Mutations in a nanobody designed against a Gemmiger helix-turn-helix regulator

The target is a helix-turn-helix transcriptional regulator from Gemmiger, and the sequence used may represent one domain of the protein. The binding site spans several helices and adjoining loops, where hydrophobic side chains lie among polar and acidic ones. All structures and binding outcomes described here are computational predictions rather than measurements.

Target sequence: MTKELGQRIRAERTARKMTQEELAERADLHPTYIGQVERGEKSLTIASLEKIVEGLGISFSDLFENLQPPTKPASYAMKCYNIVNSYPEKTQKQFYDVLCAAEKLAK

Starting nanobody: QVQLVETGGGLVQPGGSLRLSCTASGFTDSDIFLTWYRQAPGKQRELVAVIGTSDGRSNYTDSVRGRFTISRDNTKNMVYLQMNSLKPEDTAVYYCNVVGNGSWGQGTQVTVSS

Structure prediction before any mutation:
Amino acid sequence: MTKELGQRIRAERTARKMTQEELAERADLHPTYIGQVERGEKSLTIASLEKIVEGLGISFSDLFENLQPPTKPASYAMKCYNIVNSYPEKTQKQFYDVLCAAEKLAK
Amino acid sequence: QVQLVETGGGLVQPGGSLRLSCTASGFTDSDIFLTWYRQAPGKQRELVAVIGTSDGRSNYTDSVRGRFTISRDNTKNMVYLQMNSLKPEDTAVYYCNVVGNGSWGQGTQVTVSS
Repeated sequence: MTKELGQRIRAERTARKMTQEELAERADLHPTYIGQVERGEKSLTIASLEKIVEGLGISFSDLFENLQPPTKPASYAMKCYNIVNSYPEKTQKQFYDVLCAAEKLAK
Repeated sequence: QVQLVETGGGLVQPGGSLRLSCTASGFTDSDIFLTWYRQAPGKQRELVAVIGTSDGRSNYTDSVRGRFTISRDNTKNMVYLQMNSLKPEDTAVYYCNVVGNGSWGQGTQVTVSS
């Protein structure tokens, strides 16, 4: 699980054109540790993450919000499917009826 | 398979408290980060809190710091979010997750309204 976080750290570092050594110095951590973390070879702690985000110049929450990969956005068709599919059949039909009415109005 | 079930949401007045619970099962790693996110209508999902299992430390988004507390029960695969001093701005669907997991549970609705 920490591999994805390590990959995110590498992405943020390289986007800022920092070397691993530069990040390590800013974070007050060893350069070897930064490399191991980015490759997923070493477990992260909250304490070391706090130092790393300070070194990157981002907030702690920025790091975690960017962990949701920018997946290609699900099409709106797929988003609609997921919403409707989460309800019982009767409610699904109600959504369908509303969609049909809206389609008539849009024409 | 990672399974996430959020409970404990509800309607509460400003200044009130709620405790959210999450059953998080199906993961095999021992060193993980457990999270709470929230999504208000028309907004992107945002981090609320995170707890690390290796050092037991937690961190929070600035808007909830001092009011919310994330915790876990290692013996029961449970993650909690204690929410105090609730504000209307805290109204959202709350989701728990494990870092690296690409799917989400149904979430639990928290509504703070006078």

Residues are numbered sequentially along each chain, without an antibody numbering scheme. The starting nanobody meets the target through its complementarity-determining regions (CDRs) and part of its framework. Each mutant is compared with the parent, meaning the best design at that point.

The double mutation S54Y+G100K is predicted to impair binding. In CDR2, Ser54 forms a hydrogen bond to the backbone of target Leu44, whereas tyrosine rests against target Thr45. In CDR3, Gly100 only grazes target Met1 and Glu4, while lysine packs against Met1. The added packing may not repay the lost hydrogen bond, although the effects of the two mutations cannot be separated. The starting design remains the parent.

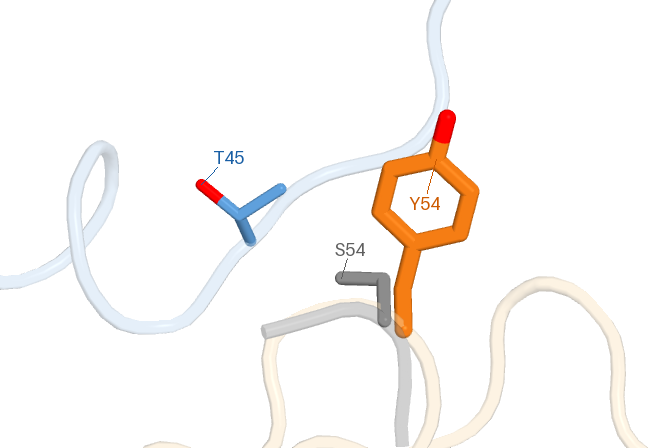
S54Y is shown near target Thr45, with the old binder laid onto the new pose, the old side chain in gray, the new one in orange and the target in blue. Each close-up shows one of several predicted models, with close polar atoms joined by dashes; some don't hold up in repeat predictions, and the text doesn't count them.

With G52W, in CDR2, predicted affinity is much lower. Gly52 lies at the edge of contact with target Ile46, and the tryptophan mutant cannot be placed reliably on the target. There is probably too little room for an indole ring here, or the loop may depend on the backbone freedom of glycine.

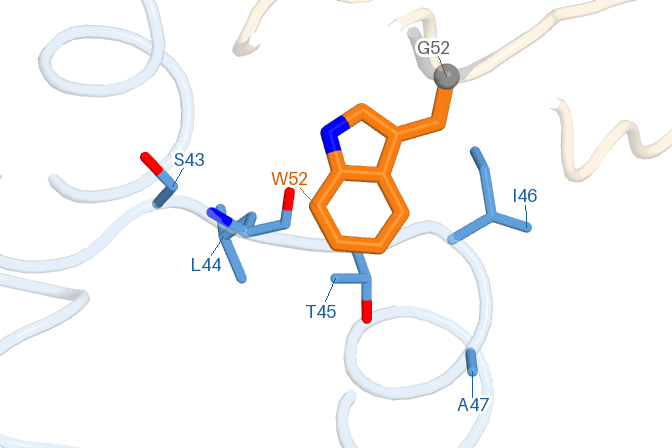
The G52W mutant is laid onto the parent's pose beside target residues Ser43 to Ala47.

F33L+I51F is a better predicted binder and becomes the parent. Phe33 in CDR1 contacts target Leu5, Leu44, Thr45, Ile46 and Leu49, of which the smaller leucine keeps Ile46 and Leu49. Binder Ile32 also leaves target Met1. In CDR2, Ile51 has no persistent target contact, and phenylalanine only brushes target Ile46. The contacts do not explain the gain, and neither mutation can be credited alone.

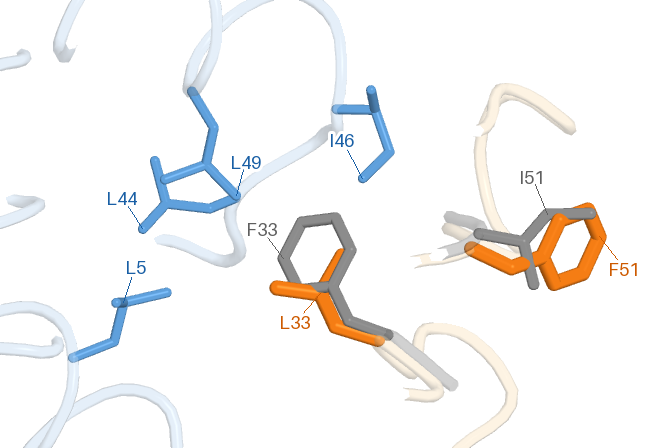
F33L+I51F is shown with target Leu5, Leu44, Ile46 and Leu49, with the old binder laid onto the new pose.

The CDR2 mutant S58W is expected to be a weaker binder and is set aside. Serine and tryptophan both make only marginal contact with target Ile46 and Glu50, so the large ring adds no real packing. The cause of the decline is not evident from the interface.

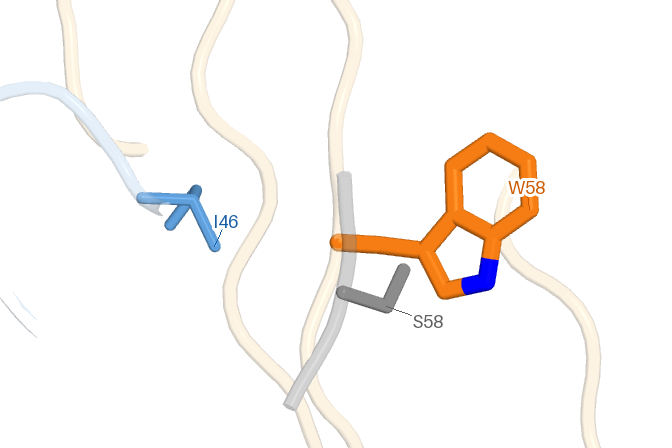
S58W is shown near target Ile46.

N59Y, also in CDR2, is predicted to improve binding and is carried forward. Asn59 forms a hydrogen bond to target Glu50 and lies against target Phe60, and tyrosine keeps only the Phe60 contact. Elsewhere, framework Gln39 gains a hydrogen bond to target Thr71, while binder Val50 loses contact with Phe60. An aromatic ring plausibly suits this phenylalanine well enough to outweigh the lost bond to glutamate.

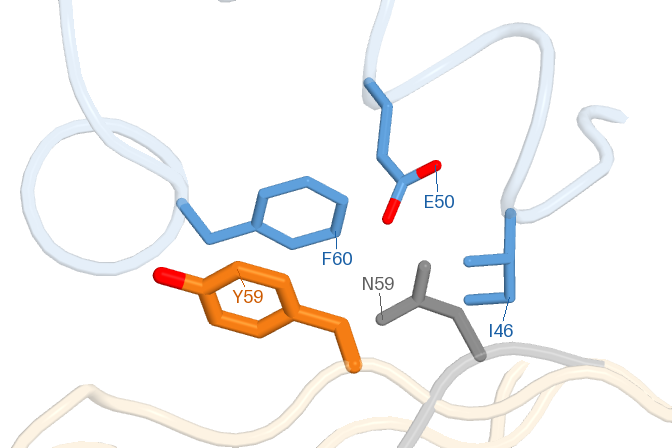
N59Y is shown with target Ile46, Glu50 and Phe60.

Predicted affinity is lower for R57Y, so arginine stays at this CDR2 position. Arg57 lies along target Ile46 and Ala47 and forms a salt bridge with target Glu50, whereas tyrosine retains only Ile46. Binder Tyr37 gains packing against target Gln68, but binder Asn101 loses its backbone hydrogen bond to that residue, and binder Tyr95 leaves target Thr71. Arginine may fit because it offers both a long aliphatic stem and a positive tip.

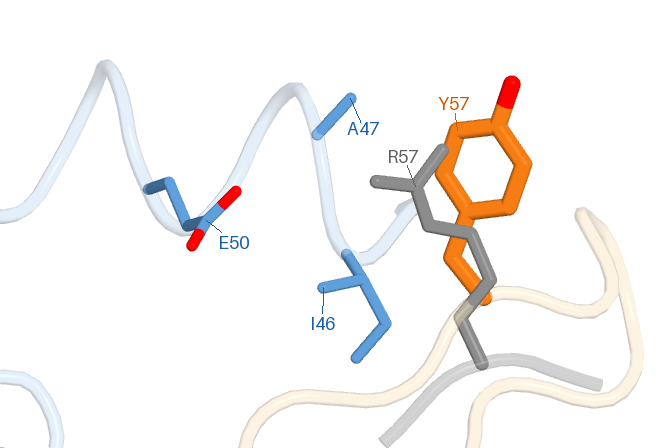
R57Y is shown with target Ile46, Ala47 and Glu50.

The CDR1 mutant T35P is expected to be a stronger binder and becomes the new parent. Proline sits against target Phe64, as threonine does. The new contacts arise in the framework, where Arg45 and Trp104 gain hydrogen bonds to the backbone of target Glu65 and Pro70, respectively. Proline replaces a hydroxyl-bearing side chain with a compact nonpolar ring, which may suit Phe64 and subtly adjust how the framework meets the target.

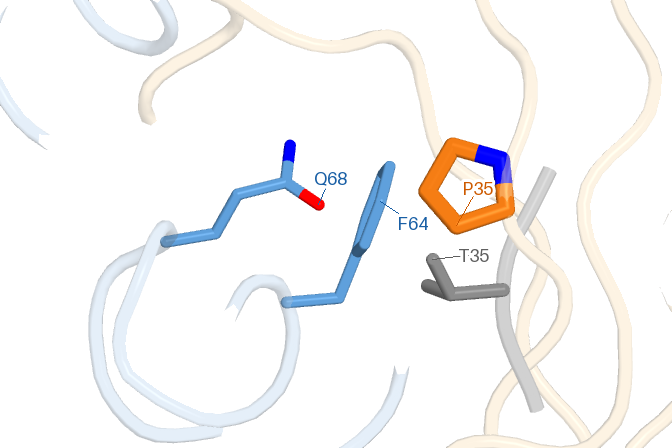
T35P is shown with target Phe64 and Gln68.

Y59G gives a poorer predicted binder. Without the tyrosine ring, this CDR2 position only skims target Ile46 and Phe60. Framework Tyr37 loses its hydrogen bonds to target Gln68 and the Phe64 backbone, packing against Gln68 instead, and the backbone of framework Leu47 loses its bond to target Glu65. Together with N59Y, this suggests that a ring against Phe60 helps seat the neighboring interface. Tyr59 is retained.

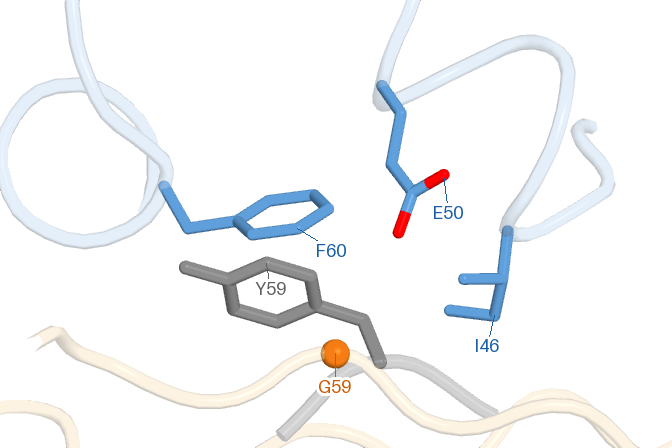
Y59G is shown with target Ile46, Glu50 and Phe60.

P35K+Y59W is predicted to impair binding severely. Lysine gives up the proline's contact with target Phe64 and forms a hydrogen bond to the backbone of target Leu67, while tryptophan still lies against target Phe60. Binder Trp104 gains packing against target Pro69, but binder Tyr37, Gln39 and Arg45 lose hydrogen bonds to target Gln68, Thr71 and the Glu65 backbone, respectively. A charge beside Phe64 is a plausible cause, although the bulk of tryptophan could contribute.

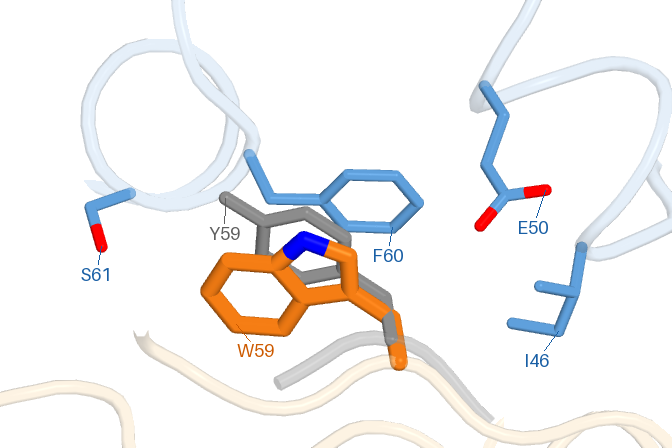
Y59W is shown with target Ile46, Glu50, Phe60 and Ser61.

For D29S+G100P, predicted affinity is lower, and neither mutation is kept. Serine loses the faint contact that CDR1 Asp29 makes with target Met1. Gly100 in CDR3 grazes target Met1, Glu4 and Gln68, and proline grazes only Glu4. Binder Leu47 gains packing against target Glu65, but the same hydrogen bonds from binder Tyr37, Gln39 and Arg45 disappear. Proline may restrict CDR3 in a way that shifts the framework, though its effect is not isolated.

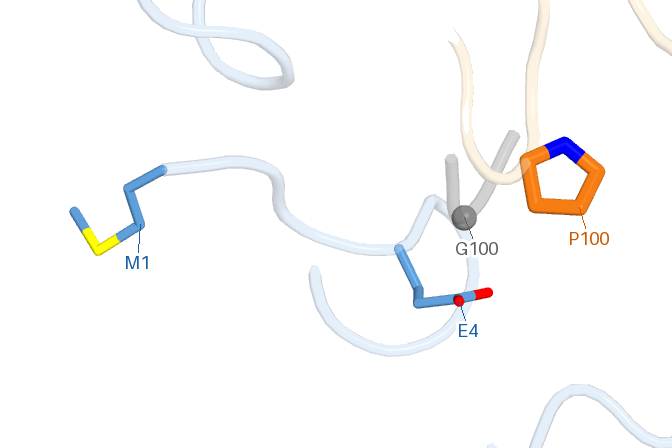
G100P is shown with target Met1 and Glu4.

G102N, in CDR3, leaves predicted affinity about the same. Asparagine rests against target Pro69, which glycine scarcely reaches, and binder Asn97 gains a hydrogen bond to target Gln68. These additional contacts bring no clear benefit, and the parent stands.

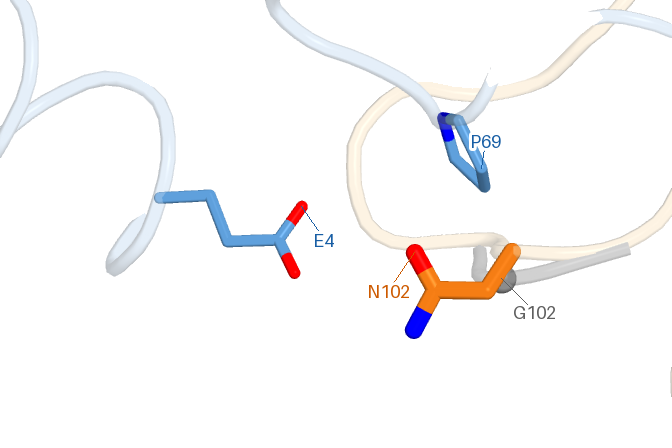
G102N is shown with target Glu4 and Pro69.

The CDR1 mutant L33K is expected to be a far weaker binder. Leu33 nestles against target Ile46 and Leu49, whereas the lysine mutant yields no dependable model of the complex. The likely difficulty is that a charged amine would have to shed its water among hydrophobic side chains that cannot compensate for the loss.

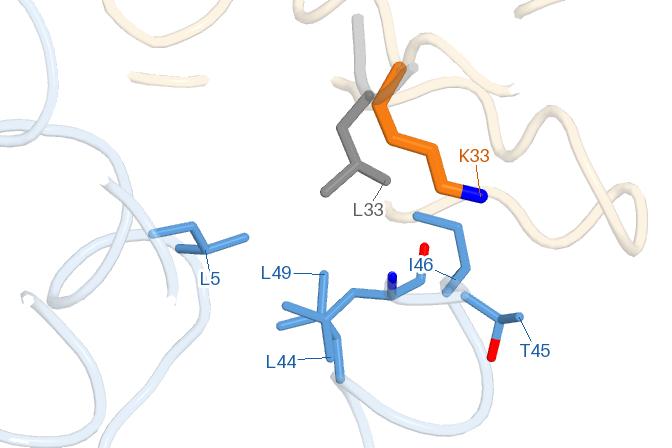
The L33K mutant is laid onto the parent's pose beside target Leu5, Leu44, Thr45, Ile46 and Leu49.

S54R is predicted to have little effect on binding and is not adopted. In the current parent, CDR2 Ser54 only lightly touches target Leu44 and Thr45, while arginine extends across target Ser43 and Thr45. The position appears able to accommodate a long, charged side chain without profiting from it.

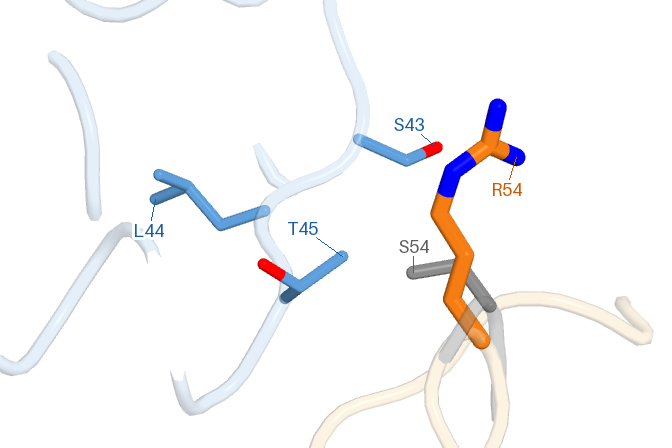
S54R is shown with target Ser43, Leu44 and Thr45.

L33F+V99D is a much poorer predicted binder. The restored CDR1 phenylalanine regains its original contacts and also reaches target Phe64. In CDR3, Val99 packs against target Leu5, Phe64 and Leu67, whereas aspartate makes only glancing contact with target Met1, Leu5 and Leu67. Binder Leu47 gains packing against target Glu65, but the hydrogen bonds from binder Tyr37 and Gln39 to target Gln68 and Thr71 are lost, as is the binder's Arg57 salt bridge. Since Phe33 is tolerated in the starting design, a carboxylate facing hydrophobic residues is the likelier cause, although V99D is not tested alone.

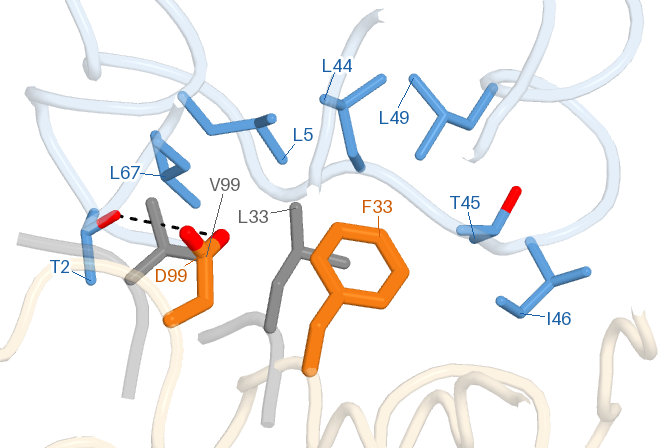
L33F+V99D is shown with target residues including Leu5, Ile46, Leu49 and Leu67.

D55S, in CDR2, is predicted to impair binding. Asp55 lies against target Thr45 and Ile46 and forms hydrogen bonds to the backbone of Ile46 and Ala47. Serine makes no lasting contact, and the salt bridge between binder Arg57 and target Glu50 is also lost. Ile46 and Ala47 begin a helix, where exposed backbone amides are good partners for a carboxylate, which probably explains the preference for aspartate.

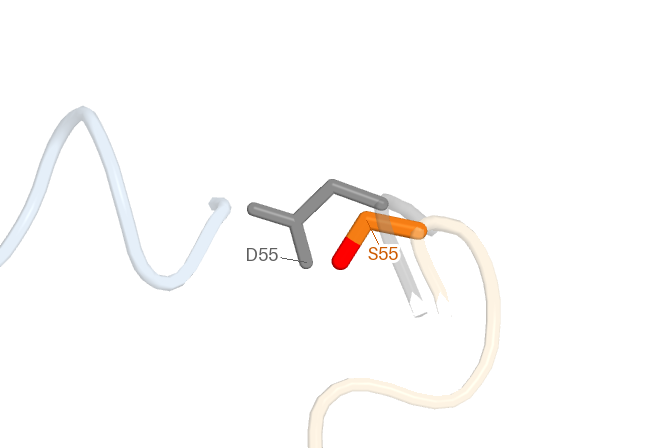
D55S is shown with the old binder laid onto the new pose and no target residue near enough to draw.

Predicted affinity is far lower with L33G. Glycine leaves this CDR1 position out of contact with target Ile46 and Leu49. Binder Tyr37 and Arg45 also lose hydrogen bonds to target Gln68, and binder Arg57 loses its salt bridge. Taken with L33K, this suggests that the position needs a hydrophobic side chain large enough to reach the target.

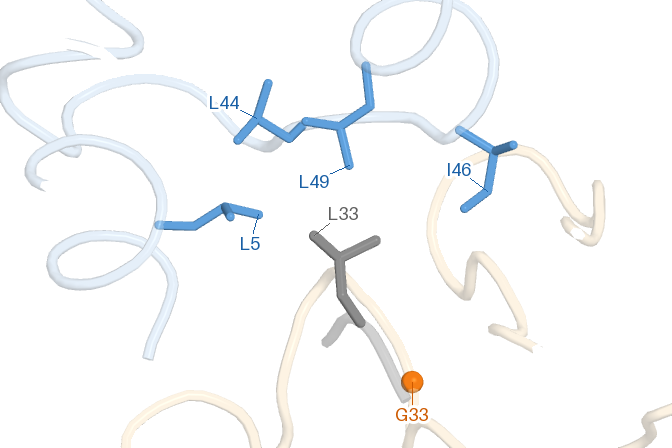
L33G is shown with target Leu5, Leu44, Ile46 and Leu49.

The CDR2 mutant V50M is expected to be a much weaker binder. In this parent, valine contacts target Ile46, Phe60 and Phe64, and methionine loses Phe60. Binder Pro35 also leaves Phe64, and binder Tyr37 and Gln39 lose their hydrogen bonds to target Gln68 and Thr71. New framework contacts with target Gln68 and Pro69 do not compensate. Because both side chains are hydrophobic, shape probably matters here, with the longer methionine disturbing a close fit.

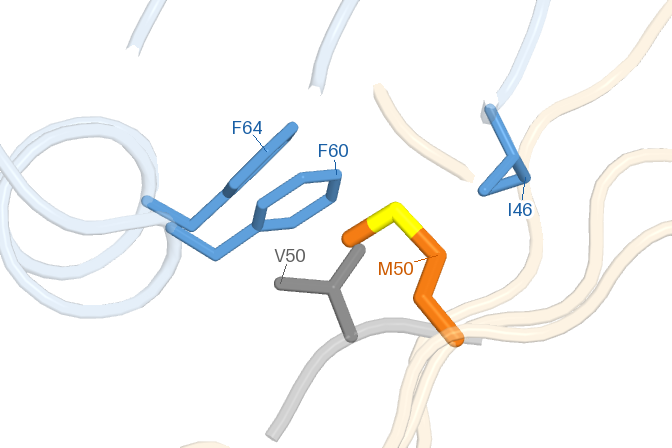
V50M is shown with target Ile46, Phe60 and Phe64.

With S54T, predicted affinity is essentially unchanged, and the parent is retained. Threonine packs against target Thr45, which the CDR2 serine only brushes. The salt bridge from binder Arg57 to target Glu50 disappears without an evident penalty, so its loss alone may not explain the outcomes of R57Y or D55S.

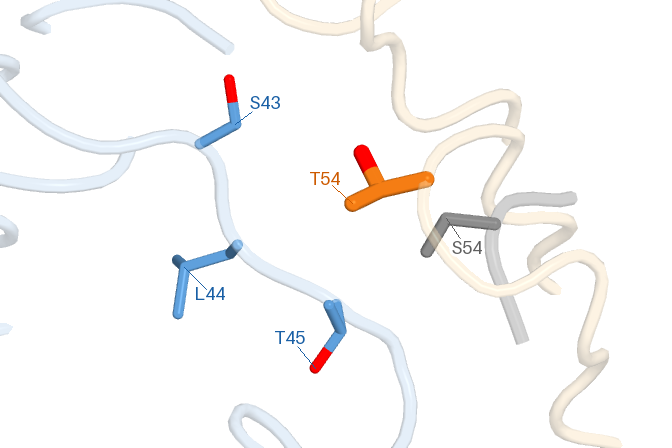
S54T is shown with target Ser43, Leu44 and Thr45.

The best design overall carries F33L+T35P+I51F+N59Y. It is a far better predicted binder than the starting nanobody, and its interface is modelled with moderate confidence.

Final nanobody: QVQLVETGGGLVQPGGSLRLSCTASGFTDSDILLPWYRQAPGKQRELVAVFGTSDGRSYYTDSVRGRFTISRDNTKNMVYLQMNSLKPEDTAVYYCNVVGNGSWGQGTQVTVSS

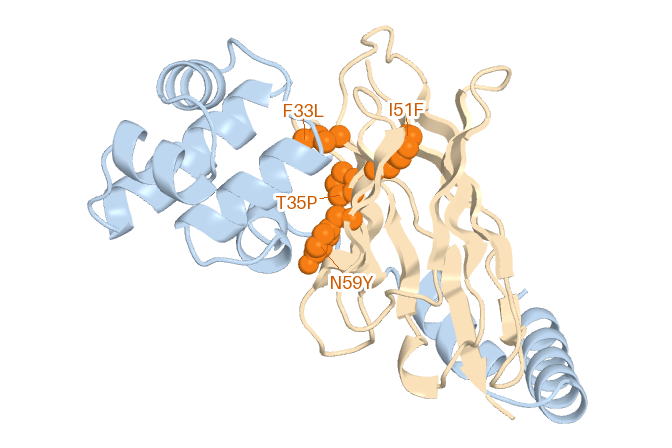
The final complex is shown with the target in pale blue, the binder in pale orange and the side chains that differ from the start as orange spheres.

Against this target, the predictions favor closely fitted nonpolar side chains at the center of the interface. Binder Leu33 meets target Ile46 and Leu49, binder Pro35 meets target Phe64, and binder Val50 spans target Ile46, Phe60 and Phe64. Binder Val99 covers target Leu5, Phe64 and Leu67, while an aromatic tyrosine at binder position 59 suits target Phe60. Around this center, they favor the binder's Asp55 at the start of the target's Ile46 helix and the binder's Arg57 beside target Ala47 and Glu50. Framework Tyr37, Gln39, Arg45, Leu47 and Trp104 supply hydrogen bonds along the target from Phe64 to Thr71, some of which are lost in many of the poorer predicted binders.

The predictions disfavor lysine or glycine at binder position 33, a longer side chain at 50, tryptophan at 52 or 58, and removal of the ring at 59. Charges at 35 and 99 and replacement of Gly100 also appear unfavorable, though that evidence comes only from double mutants. Extra contacts from binder positions 54 and 102 bring no predicted gain.